The starting design is a 67-residue minibinder that lays two helices against the nucleoside-triphosphatase ENT71_00760 from a Nitrososphaeria archaeon. All structures and binding outcomes here are computed predictions, not measurements.

Target: MKPTIYVFTGPPGCGKTTAVRIIAERLKANGIPVGGMITNEVRSGGSRTGFELRDISTGETALLAHVGEGAPRVGKYVVFVSNLERLGVSAIIRAVEKGSLVIIDEVGPMELFSQEFINSVEMTLKRSIAAIITVHFKSMHPLAQKVRREATRLIELRRGLPRHEFEGITTEVSEEIASRFGQNVAGE

Starting binder: SREFLRELLRLYEKLARNERELKAQLRFLRKQGAGGGARMRAVQRAYQAHGRRIRERIARLLRRRAQ

Computed backbone of the complex, before any changes:
Amino acid sequence: MKPTIYVFTGPPGCGKTTAVRIIAERLKANGIPVGGMITNEVRSGGSRTGFELRDISTGETALLAHVGEGAPRVGKYVVFVSNLERLGVSAIIRAVEKGSLVIIDEVGPMELFSQEFINSVEMTLKRSIAAIITVHFKSMHPLAQKVRREATRLIELRRGLPRHEFEGITTEVSEEIASRFGQNVAGE
Amino acid sequence: SREFLRELLRLYEKLARNERELKAQLRFLRKQGAGGGARMRAVQRAYQAHGRRIRERIARLLRRRAQ
């Protein structure tokens, strides 16, 4: 059976991670197994100083990147590829193997330093029941292009999207995923 | 074989990267003074466990070659 792949993209600050979190929380509350990785900003004094990975199924966190000197890097951020692989990649693979909804937030320049990450995304595209993948806005990397091409639905968010439209998107995607797992959407 | 040597090199590169990342994170945490010893110990344990897993992969690869 072909995987059902929802891809979110859009400019920075458009709510990609927020949409994914809302959908994940709703589906978890309805007993649907959810796994994979999600990325959050780390801030100090109002300034973004880095990014943190979270393994969705265990709640474990680790730094993906922070400001500083070193390699590899994206802009001002040093990237901790070992943390991505030990926590993020393992969370993705475990979610696929367990038949969970697989969340990958984000296919972006930091994550693309890891061939193991690339392989785990490709595994998700081939073997998952359903997945939600966020893709860095307008990325030209071959994996990002493949993810967009193989999307069942490609959802472009924009900054300033009206609240009712945003909520409609997350509700619709939640309902479609719940149907794929043979369960009704929560709230009944 | 060439495949064996490439995989072995890749695993040793991952191990070296793991050690560099640990050192960088411990330096960052010391400079910040944040988290006291508990956060530093957790980071150290996570990287050490990951390093052990990489070494186990190397050992398995070497055993397979010997068979």

The binder's first helix runs along target His66, Phe80, Val81 and Ser82, with its Lys14 and Arg17 reaching nearby glutamates. The second helix meets target Asn83, Arg86 and Glu116. This design is our initial reference, and any variant that improves on the reference replaces it.

## Arg17 and Asn18

We swap Arg17 to Glu and Asn18 to Asp on the first helix. Arg17 rests against target Val81 and forms a salt bridge with Glu85, while Asn18 grazes Ser82. This variant is predicted to be a far weaker binder than the reference, with no reliable placement on the target. Adding negative charge near Glu85 plausibly turns attraction into repulsion, though neither swap is tested alone.

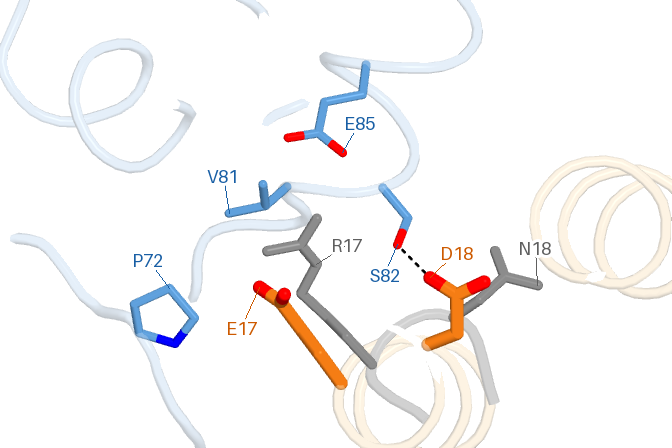
Binder Arg17 to Glu and Asn18 to Asp near target Val81, Ser82 and Glu85, with old side chains gray, new ones orange and target residues blue. Throughout, dashed lines are the polar contacts of just the one model drawn; the description keeps to bonds found in a majority of the models.

## Gln25

Next is Gln25 to Glu, at a first-helix position lying against target Phe80. The takeaway is that predicted binding improves. Glu25 keeps Phe80, reaches Leu63 and hydrogen-bonds to Asn83, whose amide is a good donor for a carboxylate. That bond probably helps, as may a new contact between binder Ala46 and target Arg86. Glu25 joins the reference.

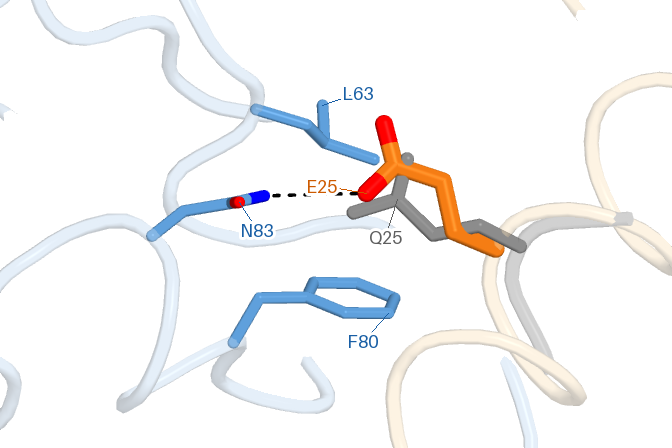
Gln25 to Glu, with target Leu63, Phe80 and Asn83.

## Ala24

The neighboring swap, Ala24 to Ile, enlarges another side chain touching target Phe80. Under this change, modelled binding is better. The partner is still Phe80, so the likely gain is fuller hydrophobic coverage of its ring. Ile24 is carried forward.

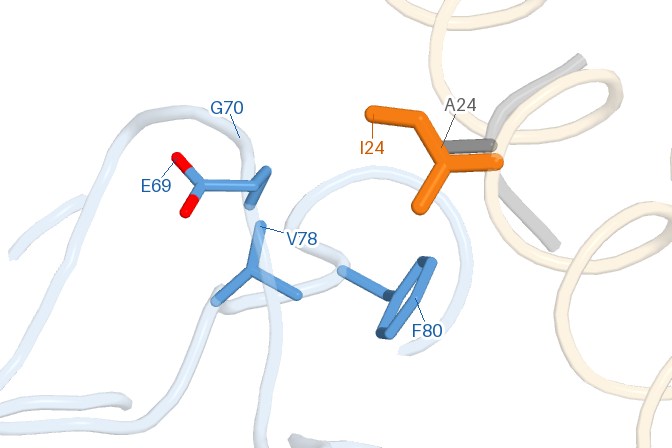
Ala24 to Ile, with target Glu69, Gly70, Val78 and Phe80.

## Ala46

On the second helix, we swap Ala46 to Lys where the methyl group meets target Arg86. For this variant, the interface is predicted to bind far worse. Lys46 finds a salt bridge with target Glu60 but remains against Arg86, and binder Tyr47 loses its packing with Asn83. A long cation beside an arginine may cost more than the bridge returns. Ala46 stays.

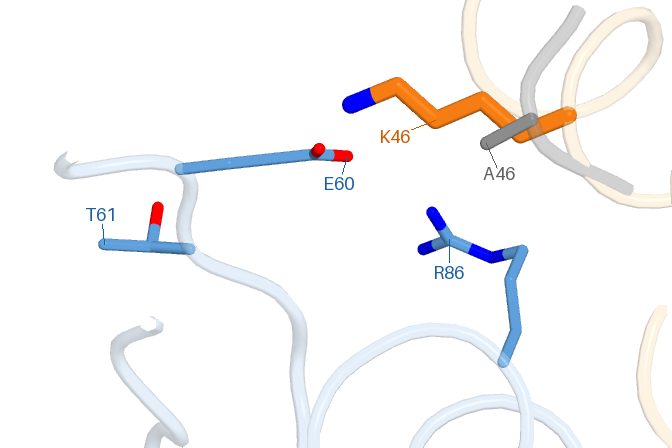
Ala46 to Lys, with target Glu60, Thr61 and Arg86.

## Glu21, Ile24, His50 and Arg53

This variant combines Glu21 to Tyr, Ile24 to Trp, His50 to Glu and Arg53 to Ile. Glu21 hydrogen-bonds to the target backbone at Val81 and Ser82 and, like Ile24, touches Phe80. His50 lies against Ser82 and Arg86, and Arg53 skims Arg86. Bearing these swaps, the binder is expected to bind much less strongly, and it has no dependable docking position. Crowding around Phe80 and the loss of Glu21's hydrogen bonds are plausible causes, but we cannot separate the swaps. None is kept.

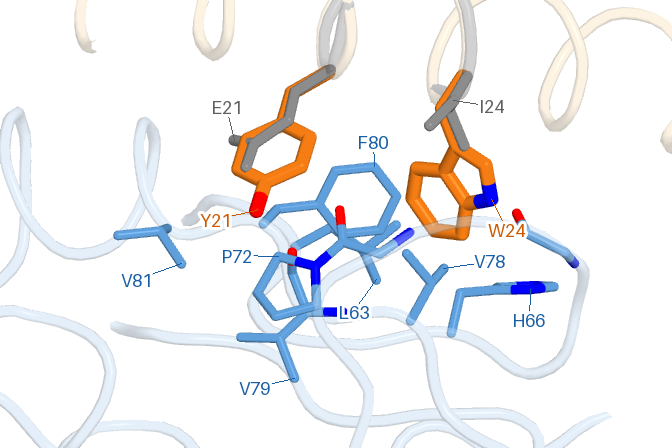
Glu21 to Tyr and Ile24 to Trp, overlaid on the earlier design's pose near target Val78, Phe80 and Val81.

## Asn18 and Glu21

Here we swap Asn18 to His, at the fringe of target Ser82, and Glu21 to Leu, at the site of those backbone hydrogen bonds. In the model, this variant seems to bind less strongly than the reference. His18 hydrogen-bonds to Ser82 and Leu21 nestles against Phe80 and Val81, but the backbone bonds disappear, as does the bond from binder Tyr47 to target Asn83. Hydrophobic contact is probably a poor substitute for that polar anchoring. The reference stands.

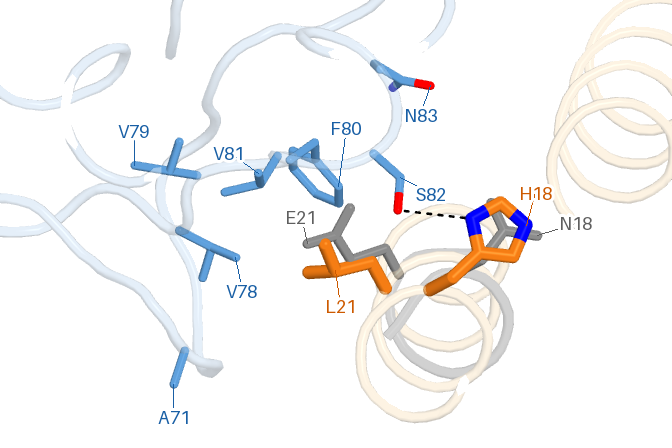
Asn18 to His and Glu21 to Leu, with target Phe80, Val81, Ser82 and Asn83.

## Glu21

Swapping Glu21 to Asp shortens the side chain that engages target Phe80, Val81 and Ser82. This variant is predicted to be about as effective a binder as the reference. Asp21 preserves the hydrogen bonds, although some contacts elsewhere lapse, including the bridge from binder Arg17 to target Glu85. An acceptor facing the backbone seems to matter more than its exact reach. We retain Glu21.

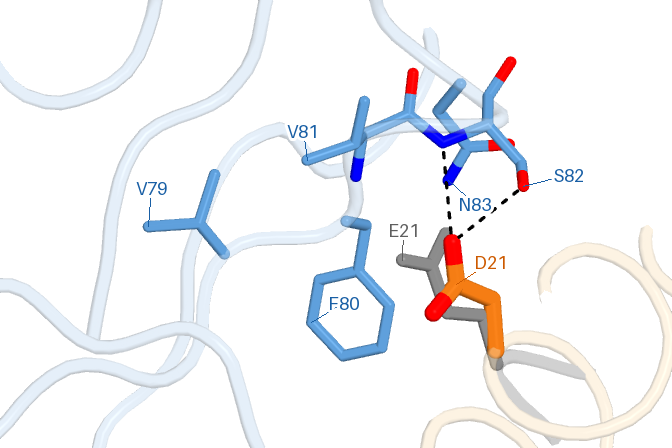
Glu21 to Asp, with target Val79 through Asn83.

## Arg57

Arg57 to Glu reverses the charge of a second-helix residue that forms a salt bridge with target Glu116. The upshot is that computed binding deteriorates sharply. The binder adopts a different pose, leaving Glu57 only brushing target Arg43, Ser44 and Gly45. Repulsion from Glu116 probably disfavors the original arrangement, and Arg57 stays.

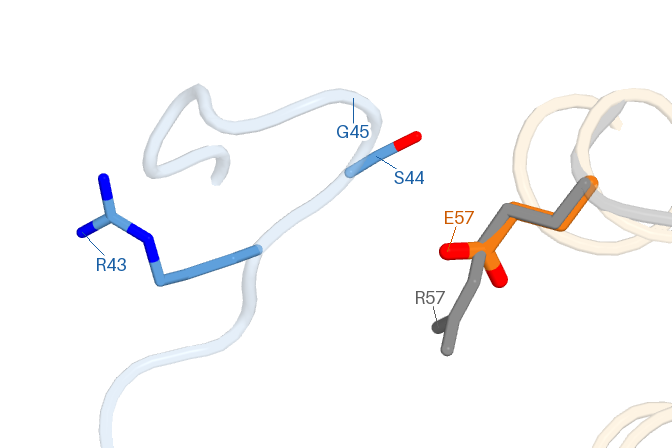
Arg57 to Glu, with the old binder overlaid on the variant's pose near target Arg43, Ser44 and Gly45.

## Arg10 and Lys14

Early in the first helix, we swap Arg10 to His and Lys14 to Met. Arg10 has no persistent partner, whereas Lys14 forms salt bridges with target Glu85 and Glu116. Under these swaps, predicted binding is better. His10 hydrogen-bonds to Glu116, Met14 lies against it, and binder His50 gains contact with Glu85. Exposed salt bridges often contribute little in water, so this trade may be favorable, although the credit belongs to the pair. Both enter the reference.

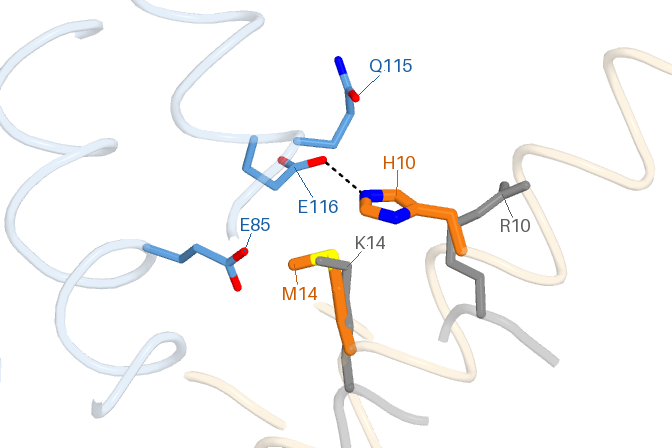
Arg10 to His and Lys14 to Met, with target Glu85, Gln115 and Glu116.

## His50

We now swap His50 to Trp, where the ring sits against target Ser82, Glu85 and Arg86. For this variant, the interface is predicted to bind far worse, and no convincing pose emerges. The fused indole may be too bulky for this stretch of target helix. His50 remains.

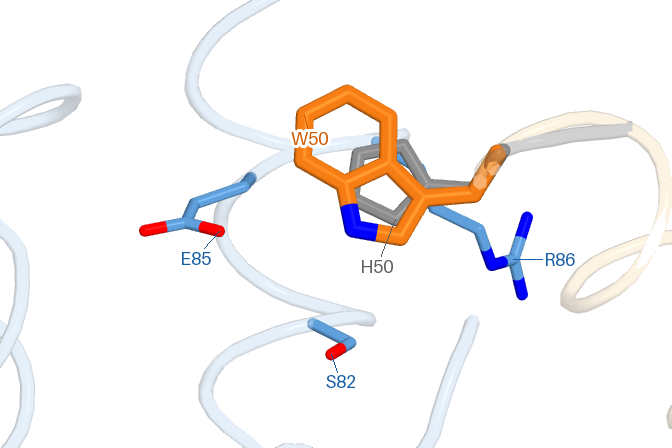
His50 to Trp, overlaid on the earlier design's pose near target Ser82, Glu85 and Arg86.

## Ala46 and Arg65

Ala46 to Lys is paired with Arg65 to Glu. Ala46 touches target Arg86, while Arg65, near the binder's end, has no regular target contact. With these swaps, the binder is expected to bind much less strongly. Glu65 also stays clear, and Lys46 again bridges to Glu60 with its charge close to Arg86. Given its earlier result alone, the lysine is the likely cause. Neither swap is kept.

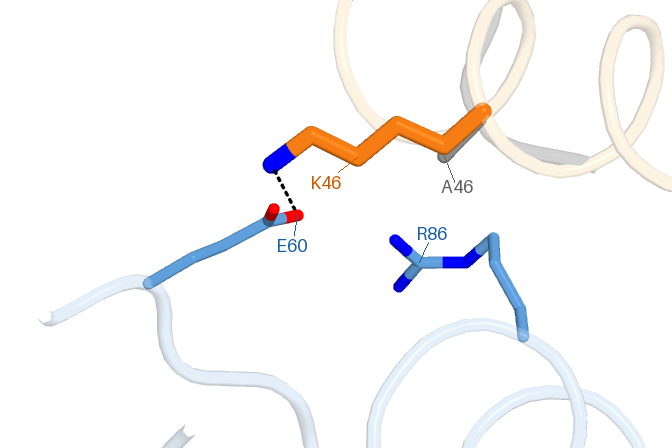
Ala46 to Lys, with target Glu60 and Arg86.

## Ala46 and Tyr47

This time Ala46 to Lys, beside target Arg86, accompanies Tyr47 to His. Tyr47 leans on target Ser82 and Asn83 and hydrogen-bonds to the latter. The variant appears, by prediction, to bind far less strongly than the reference and cannot be placed with confidence. Lys46 could account for that by itself, so we learn little about His47. The reference is unchanged.

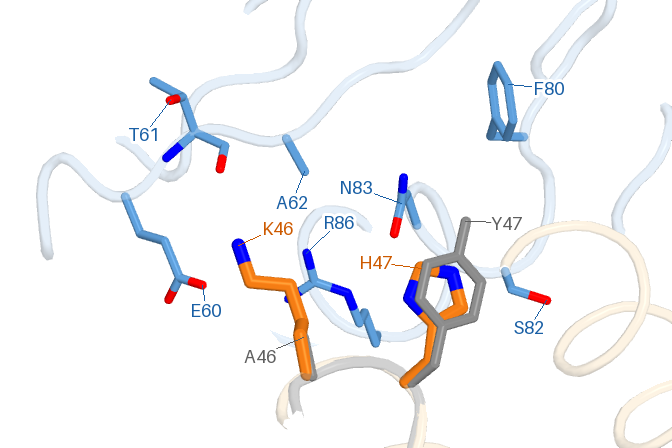
Ala46 to Lys and Tyr47 to His, overlaid on the earlier design's pose near target Glu60, Asn83 and Arg86.

## Glu21 and Tyr47

We swap Glu21 to Gln and Tyr47 to Asn, altering the hydrogen-bond partners of the target's Val81–Ser82 backbone and of Asn83, respectively. The variant is modelled as roughly the reference's equal in binding. Gln21, which can both donate and accept, keeps the backbone bonds and adds others to Ala71 and Val79, while Asn47 loses regular contact. A gain may offset a loss, or both swaps may be nearly neutral. Neither is carried forward.

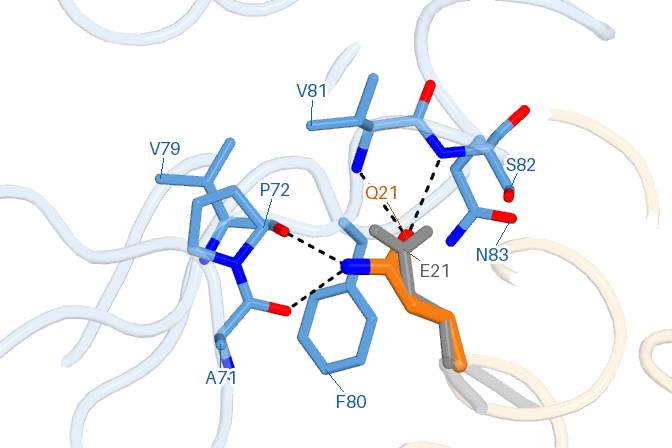
Glu21 to Gln, with target Ala71, Val79, Val81 and Ser82.

## Phe28, Gln32, Tyr47 and His50

This variant has Phe28 to Val, Gln32 to Ala, Tyr47 to His and His50 to Phe. Phe28 rests on target His66, which Gln32 only grazes. Tyr47 contacts Ser82 and Asn83, and His50 spans Ser82, Glu85 and Arg86. The result is that predicted binding improves. Val28 still meets His66, Ala32 remains marginal, His47 hydrogen-bonds to Asn83, and Phe50 keeps its predecessor's partners. A phenyl ring may cover their aliphatic portions without tryptophan's bulk, but this variant singles out no swap. All four are adopted.

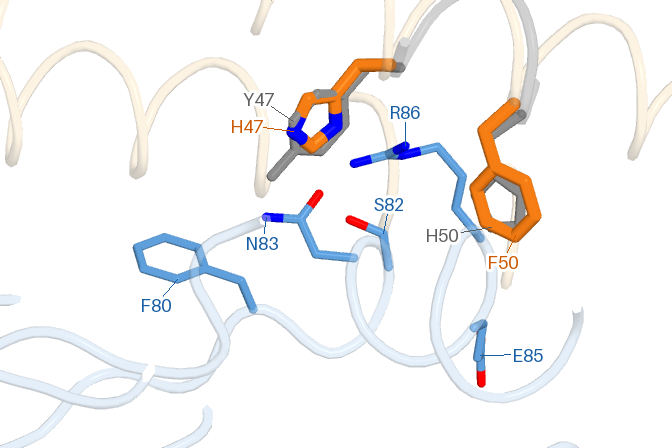
Tyr47 to His and His50 to Phe, with target Phe80, Ser82, Asn83, Glu85 and Arg86.

## His47

Swapping His47 to Tyr restores the original residue at a position that hydrogen-bonds to target Asn83. Under this reversion, predicted binding is far worse, with no trustworthy pose. Tyrosine was accommodated in earlier designs, so its effect seems to depend on its surroundings. It might crowd Phe50, but the contacts do not settle this. His47 stays.

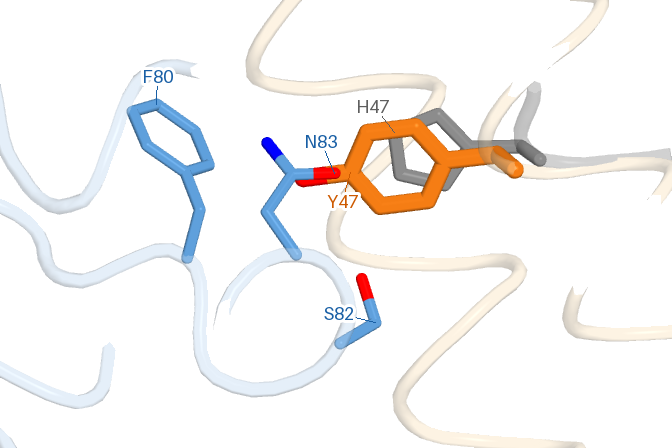
His47 to Tyr, overlaid on the earlier design's pose near target Phe80, Ser82 and Asn83.

## The resulting design

The best design carries His10, Met14, Ile24, Glu25, Val28, Ala32, His47 and Phe50. Its interface is confidently modelled, and it is predicted to bind far better than the start.

Final binder: SREFLRELLHLYEMLARNERELKIELRVLRKAGAGGGARMRAVQRAHQAFGRRIRERIARLLRRRAQ

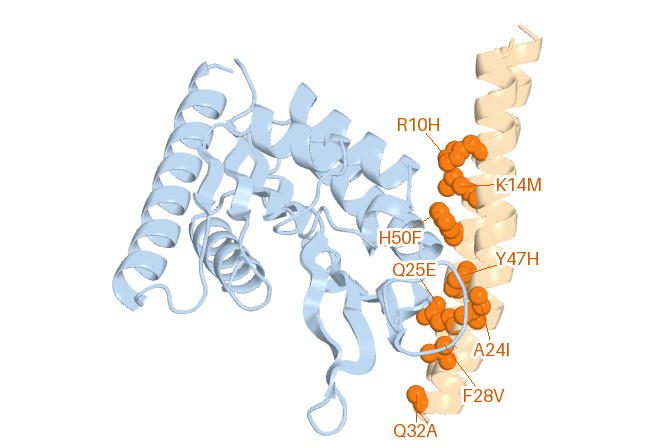
The whole final complex, with the target pale blue, the binder pale orange and side chains that differ from the start as orange spheres.

## What the target wants

The predictions favor a binder centered on the target's Phe80–Arg86 stretch. Binder position 21 suits a polar side chain that hydrogen-bonds to the Val81–Ser82 backbone: Glu or Asp, and probably Gln. Ile24 supplies hydrophobic cover for Phe80, while Glu25 and His47 offer hydrogen bonds to Asn83. Phe50 fits against Ser82, Glu85 and Arg86, with a small Ala46 alongside. Target Glu116 favors a positive Arg57 and is also well served by His10 and Met14 together.

The same predictions argue against Lys46 beside target Arg86, Trp at 50, Glu at 57, and Tyr47 once the other final swaps are in place. On evidence from combined swaps only, they also disfavor acids at 17 and 18, near target Glu85, and Leu or Tyr at 21.